# Swapping residues in a nanobody against a winged helix-turn-helix protein

The target is a winged helix-turn-helix domain-containing protein from Candidatus Firestonebacteria.

Target sequence: MIQEFLSSPGKIWTYLREHGESSVYKMKKDLSMTDSMLYIGIGWLAKEGKLDIRRDDGSLKVRLIQ

Starting nanobody, numbered sequentially along the chain: DVQLVESGGGLVQAGGSLRLSCAASGFTFSNYIMYWGRQAPGKGREWVSGISQSGSDTAYASSVKGRFTISRDNAKNTLYLQMNNLKPEDTALYYCVKLDLDEDPVTGRVYFIFYWGQGTQVTVSS

All structures and outcomes here were computed, not measured in an experiment.

## CDR3 at the target's strand, and the edge of CDR2

The first variant combined G108R and V110I in CDR3. The binder's G108 and V110 formed backbone hydrogen bonds with the target's R55 and I53 respectively, and V110 lay against the target's I53, R54 and L60. For this pair, predicted binding was steady, so the starting design stayed. I110 reproduced valine's contacts. R108 kept its backbone bond and leaned on the target's R55, where like charges may have offset the added contact.

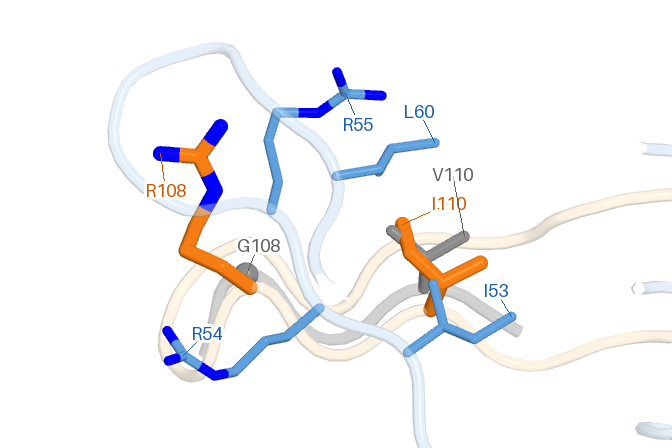
V110I and G108R near the target's I53, R54, R55 and L60, with old side chains gray, new ones orange and target residues blue. Here and below, any dashes link polar atoms that lie close in one sampled model; the text goes by what most predictions agree on, which may be fewer bonds.

Next came S52G with V110F. The binder's S52, in CDR2, only grazed the target's S36 and I40, while V110 sat on the strand. Think of the pair as a predicted upgrade, and it became the best design so far. G52 remained marginal, while F110 kept valine's contacts and also reached the target's R55. Broader coverage of the strand or more room at 52 could explain the gain, but the swaps were not separated.

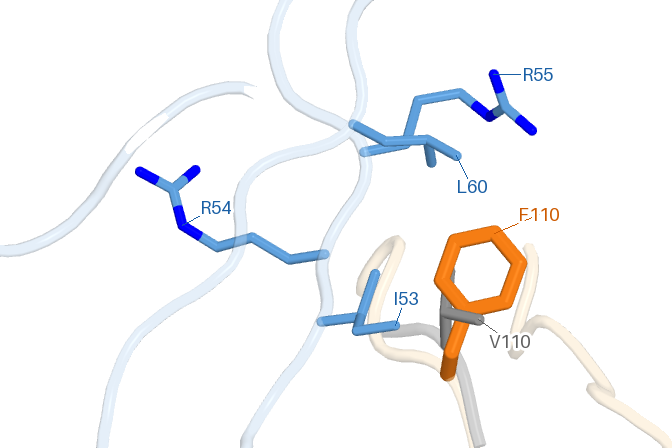
V110F beside the target's I53, R54, R55 and L60.

T58M changed a CDR2 residue that just brushed the target's M37 and I40. Where this swap was made, predicted affinity was preserved, and threonine stayed. Methionine made no more contact, suggesting that this side chain contributed little to the interface.

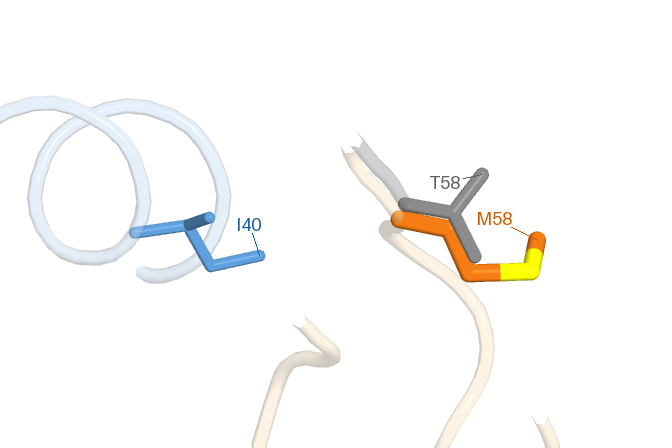
T58M with the target's I40.

## CDR2 and CDR3 over the target's helices

A59V enlarged a CDR2 alanine resting on the target's W44. For A59V, predicted binding was higher, and the swap was carried forward. Valine touched the target's P9 and I40 as well as W44, plausibly filling out a hydrophobic patch. In CDR3, F112 and F114 gained contact with the target's L51 and G43 respectively.

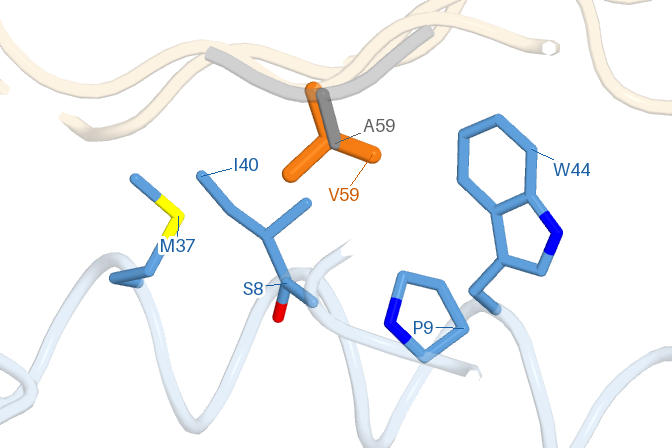
A59V among the target's P9, M37, I40 and W44.

The following variant reversed that swap with V59A and added E103D and F114Y in CDR3. V59 had covered the target's P9, I40 and W44, E103 had formed a salt bridge with its R55, and F114 had lain against its G43 and K47. Think of the trio as a computed upgrade, with all three swaps entering the best design so far.

A59 again touched only the target's W44, D103 retained the salt bridge, and Y114 added hydrogen bonds to the backbone of the target's G43 and K47. Elsewhere, the binder's Q53 gained a hydrogen bond to the target's S36, and F110 lost its backbone bond to the target's I53. Tyrosine's hydroxyl is an appealing explanation, since it adds polar bonding while keeping the ring, but no swap here can be credited alone.

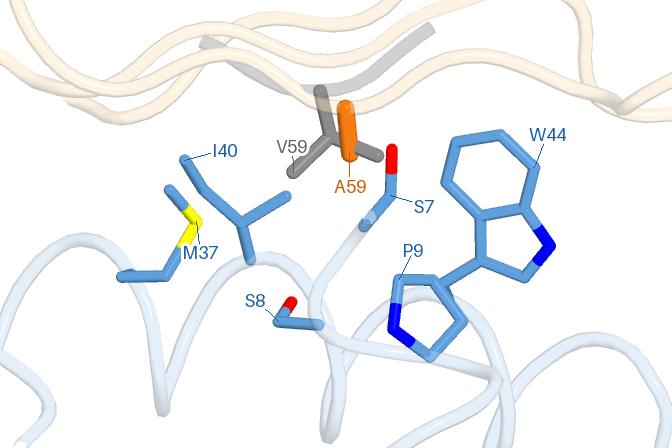
V59A near the target's P9, M37, I40 and W44.

G52Y put a large ring on the binder's glycine that skimmed the target's S36 and I40. Where this swap was made, predicted affinity fell sharply, and glycine stayed. The complex could not be modelled reliably, so there were no new contacts to read. Crowding against the helix is one possibility.

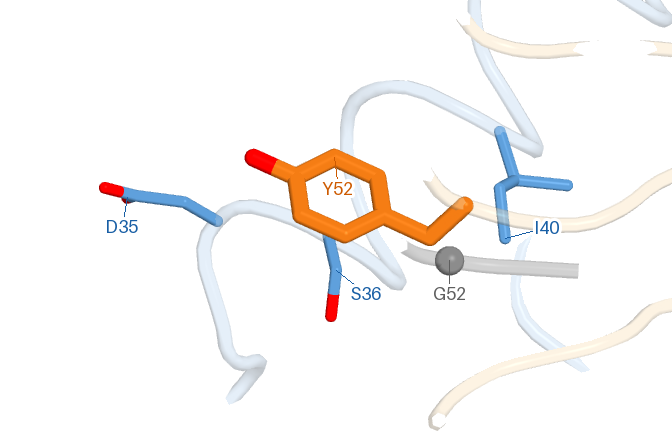
G52Y beside the target's D35, S36 and I40.

G52D tried a smaller, charged side chain at the same spot by the target's S36 and I40. For G52D, predicted binding was much lower, and it was dropped. Again no trustworthy pose emerged. Even aspartate may have been too big, or the loop may have needed glycine's backbone freedom.

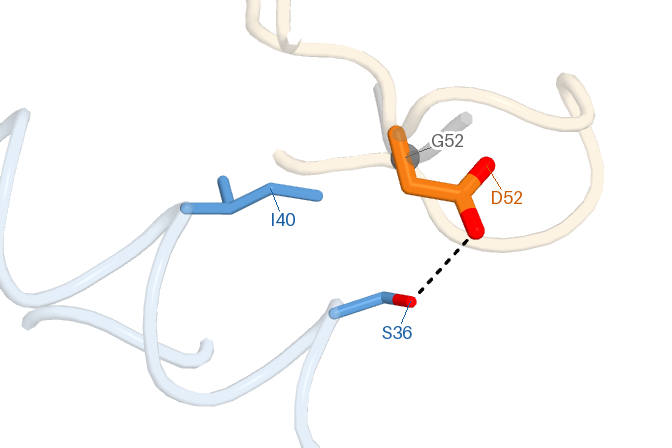
G52D beside the target's S36 and I40.

L99Q replaced a CDR3 leucine in faint contact with the target's Y39 and G43. Think of L99Q as a large predicted downgrade, so leucine was kept. Glutamine's contacts were equally faint, but the binder's Y35 lost its hydrogen bond to the target's W44 backbone, and Q53 lost its bond to the target's S36. Leucine probably gave hydrophobic support to neighbouring binder residues that a polar amide could not.

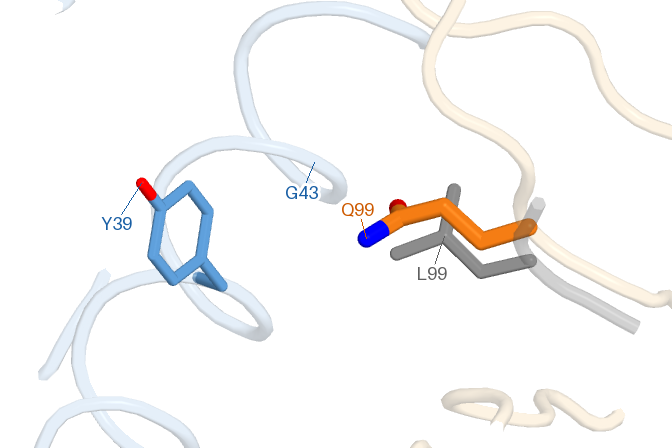
L99Q near the target's Y39 and G43.

## Strand contacts and the flank of CDR2

D103N and F110W were tried together. The binder's D103 paired with the target's R55, and F110 now rested on the target's I53 and L60. Where both swaps were made, predicted affinity dropped steeply, and neither was kept. Neutral N103 had no stable contact, while W110 touched the target's R54, R55 and L60 but left I53. Lost charge and added bulk could each have contributed.

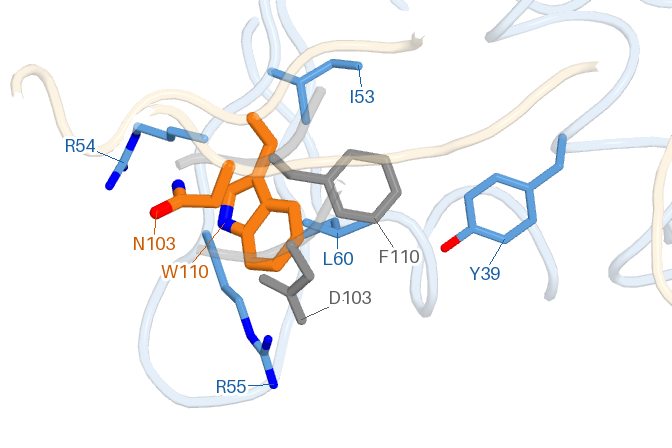
F110W and D103N with the target's Y39, I53, R54, R55 and L60.

T58R revisited the CDR2 threonine, which by then only brushed the target's M37. For T58R, predicted binding was steady, and the best design so far was unchanged. Arginine hardly engaged the target either, consistent with a tolerant position outside the main interface.

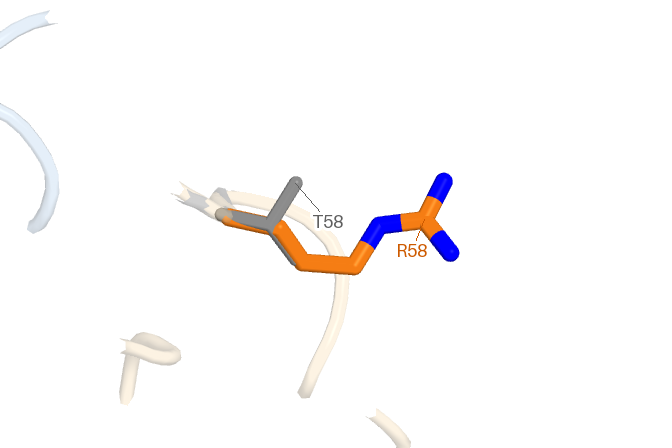
T58R, with no target residue near enough to be drawn.

F110L removed the binder's aromatic ring from the target's I53 and L60. Think of F110L as a modelled downgrade, which left phenylalanine in place. Leucine touched the target's I53, R54 and R55 but not L60, and the binder's F112 lost the target's Y39. Giving up hydrophobic contact with L60 may have been the cost.

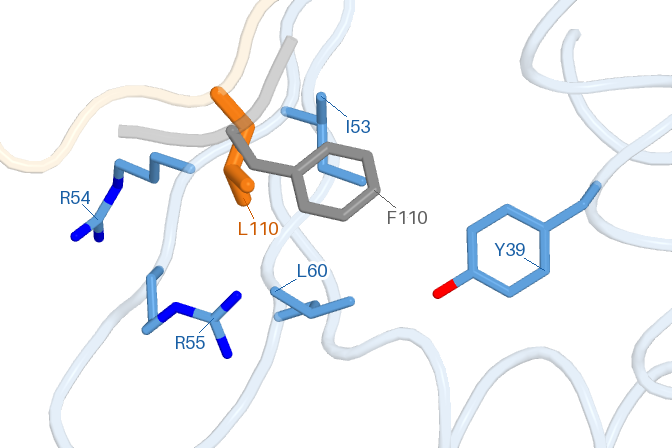
F110L among the target's Y39, I53, R54, R55 and L60.

F110P replaced the same phenylalanine, over the target's I53 and L60, with proline. Where this swap was made, predicted affinity climbed, giving a new best design so far. Proline contacted the target's I53, R54, R55 and L60 together, and the binder's L99 settled onto the target's G43. Its compact ring may have stiffened CDR3 in a suitable shape. Proline cannot donate a backbone hydrogen bond, but the bond to the target's I53 had already gone.

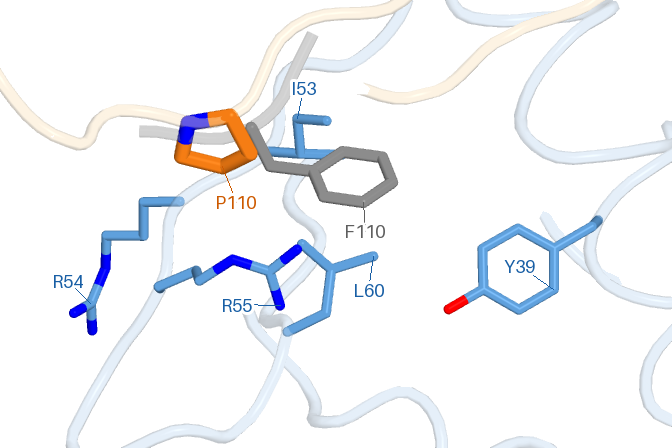
F110P among the target's Y39, I53, R54, R55 and L60.

## CDR1 and CDR2 around the target's I40

G52Q placed a flexible, neutral side chain on the binder's glycine near the target's S36 and I40. For G52Q, predicted binding was far lower, and glycine remained. Glutamine did reach the target's S36, but the binder's Y35 lost its bond to the target's W44 backbone and A59 came away from that tryptophan. With tyrosine and aspartate, this suggested that the problem was space or backbone shape more than charge.

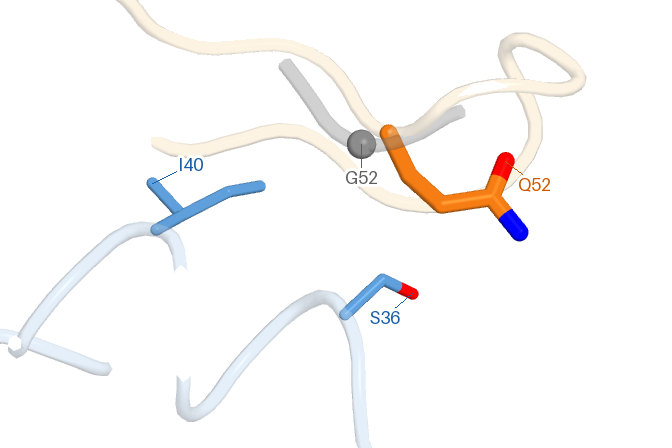
G52Q beside the target's S36 and I40.

Another variant combined I33V, G50E and A59E. In CDR1, I33 lay against the target's Y39 and I40. In CDR2, G50 grazed the target's I40 and W44, and A59 rested on that W44. Think of this set as a major predicted downgrade, and none of it was carried forward. No dependable pose was found. Pushing glutamates into a close hydrophobic contact seems a likely cause, though shortening I33 could also have mattered.

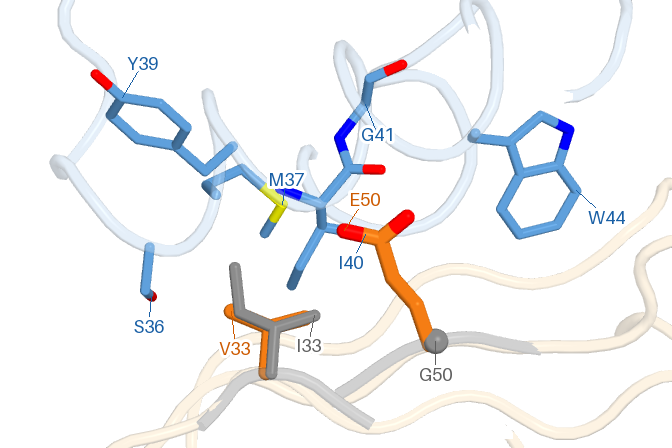
I33V and G50E, laid onto the earlier design's pose, near the target's S36, M37, Y39, I40 and W44.

## CDR3 on the strand, and the rim of CDR2

D102R came with P110F. The binder's D102 had no lasting target contact, whereas P110 spanned the target's I53, R54, R55 and L60. Where these swaps were made, predicted affinity slipped, and both were discarded. R102 found no partner, and F110 touched only the target's I53 and L60. That agreed with the earlier preference for proline over phenylalanine, leaving the effect of D102R unclear.

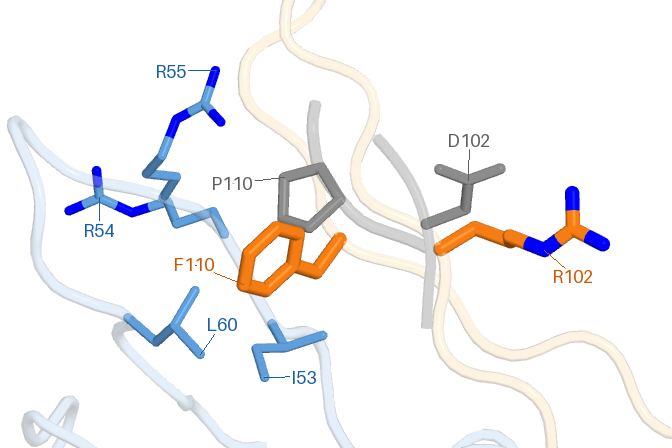
P110F and D102R with the target's I53, R54, R55 and L60.

P110W, on its own, put tryptophan where the binder's proline met that same patch. For P110W, predicted binding was much lower, so proline stayed. Tryptophan still touched the target's I53, R55 and L60, but the binder's D103 lost its salt bridge to the target's R55. The bulky ring probably disturbed the fit of the loop.

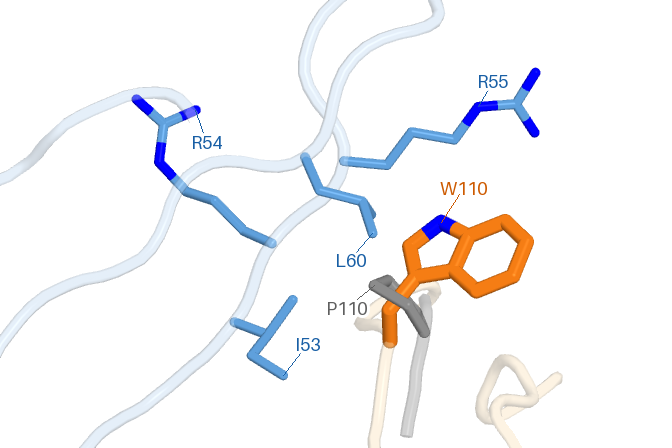
P110W against the target's I53, R54, R55 and L60.

D57T changed a CDR2 aspartate that hydrogen-bonded to the target's T34 and S36 and lay against its M37. Think of D57T as a large computed downgrade, and aspartate was retained. Threonine touched the target's S36 and M37 but made neither hydrogen bond, and the binder's A59 lost the target's W44. The carboxylate seems to have anchored this end of the interface by accepting bonds that threonine could not reproduce.

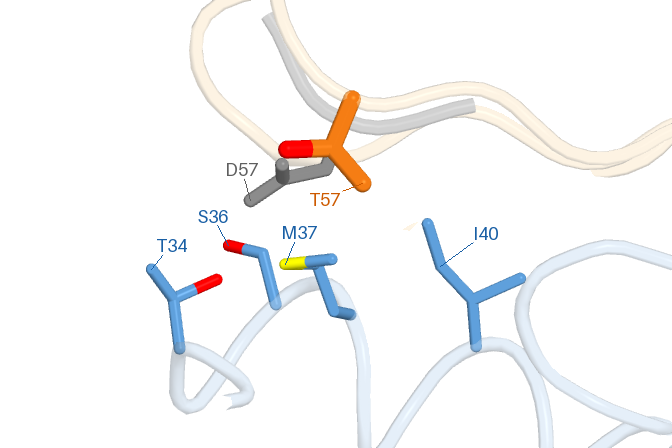
D57T near the target's T34, S36, M37 and I40.

S56G was paired with P110V. The binder's S56, in CDR2, had no consistent target contact, and P110 covered the target's I53, R54, R55 and L60. Where this pair was introduced, predicted affinity fell a long way, and it was not kept. G56 made no steady contact, valine touched the same residues as proline, and the binder's G108 even regained its backbone bond to the target's R55. The contacts do not explain the result, though either swap could have loosened its loop.

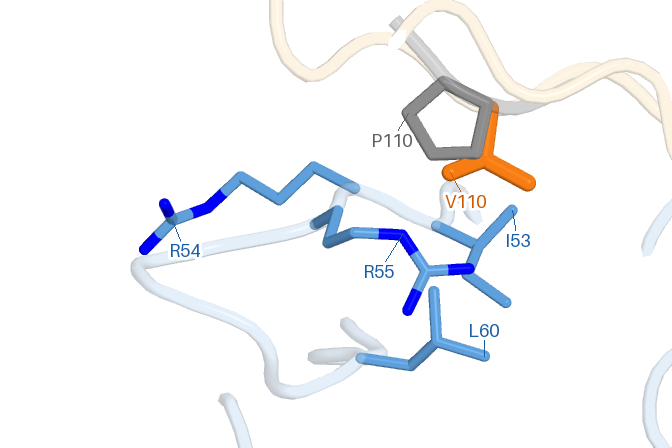
P110V against the target's I53, R54, R55 and L60.

D103M removed the binder's negative charge opposite the target's R55. For D103M, predicted binding was lower, and aspartate stayed. Methionine lay against the arginine but could not form a salt bridge, suggesting that charge pairing was worth more here than nonpolar contact.

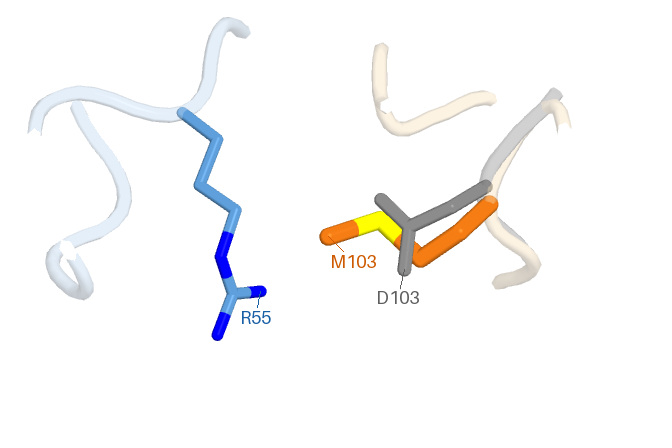
D103M beside the target's R55.

## The interface as a whole

The best design overall was the one produced by F110P. It differed from the start by S52G, E103D, V110P and F114Y, and was predicted to bind far better, with a confidently modelled interface.

Final sequence: DVQLVESGGGLVQAGGSLRLSCAASGFTFSNYIMYWGRQAPGKGREWVSGIGQSGSDTAYASSVKGRFTISRDNAKNTLYLQMNNLKPEDTALYYCVKLDLDDDPVTGRPYFIYYWGQGTQVTVSS

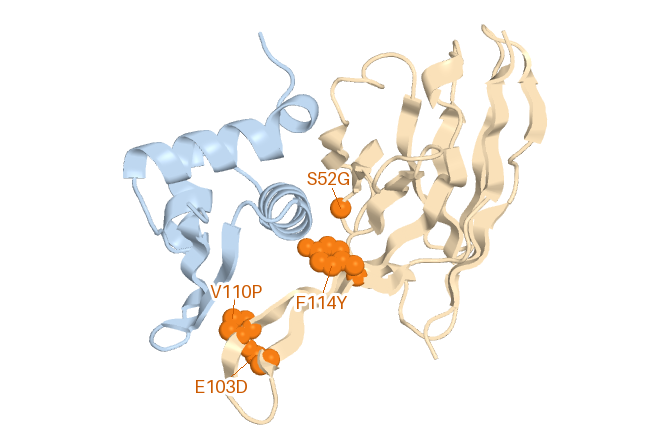
The final complex, with the target pale blue, the binder pale orange and side chains that differ from the start as orange spheres.

On the target's helical face, from Y39 to K47, the predictions favor hydrophobic and aromatic cover from the binder's I33, Y35, W47, A59, A61, F112 and Y114, with Y35, W47 and Y114 also hydrogen-bonding to the target's backbone. Several of these were never varied, so their roles rest on modelled contacts alone. Position 59 suited a small hydrophobic residue, and 99 did much better with leucine than glutamine.

At the edges, the predictions favor aspartate at binder position 57 for the target's T34 and S36, an acid at 103 for its R55, and proline at 110 for its I53, R54, R55 and L60. Position 58 was tolerant. They argue against enlarging the binder's G52, putting tryptophan at 110, neutralizing 103 and, less certainly, crowding glutamates against the target's I40 and W44.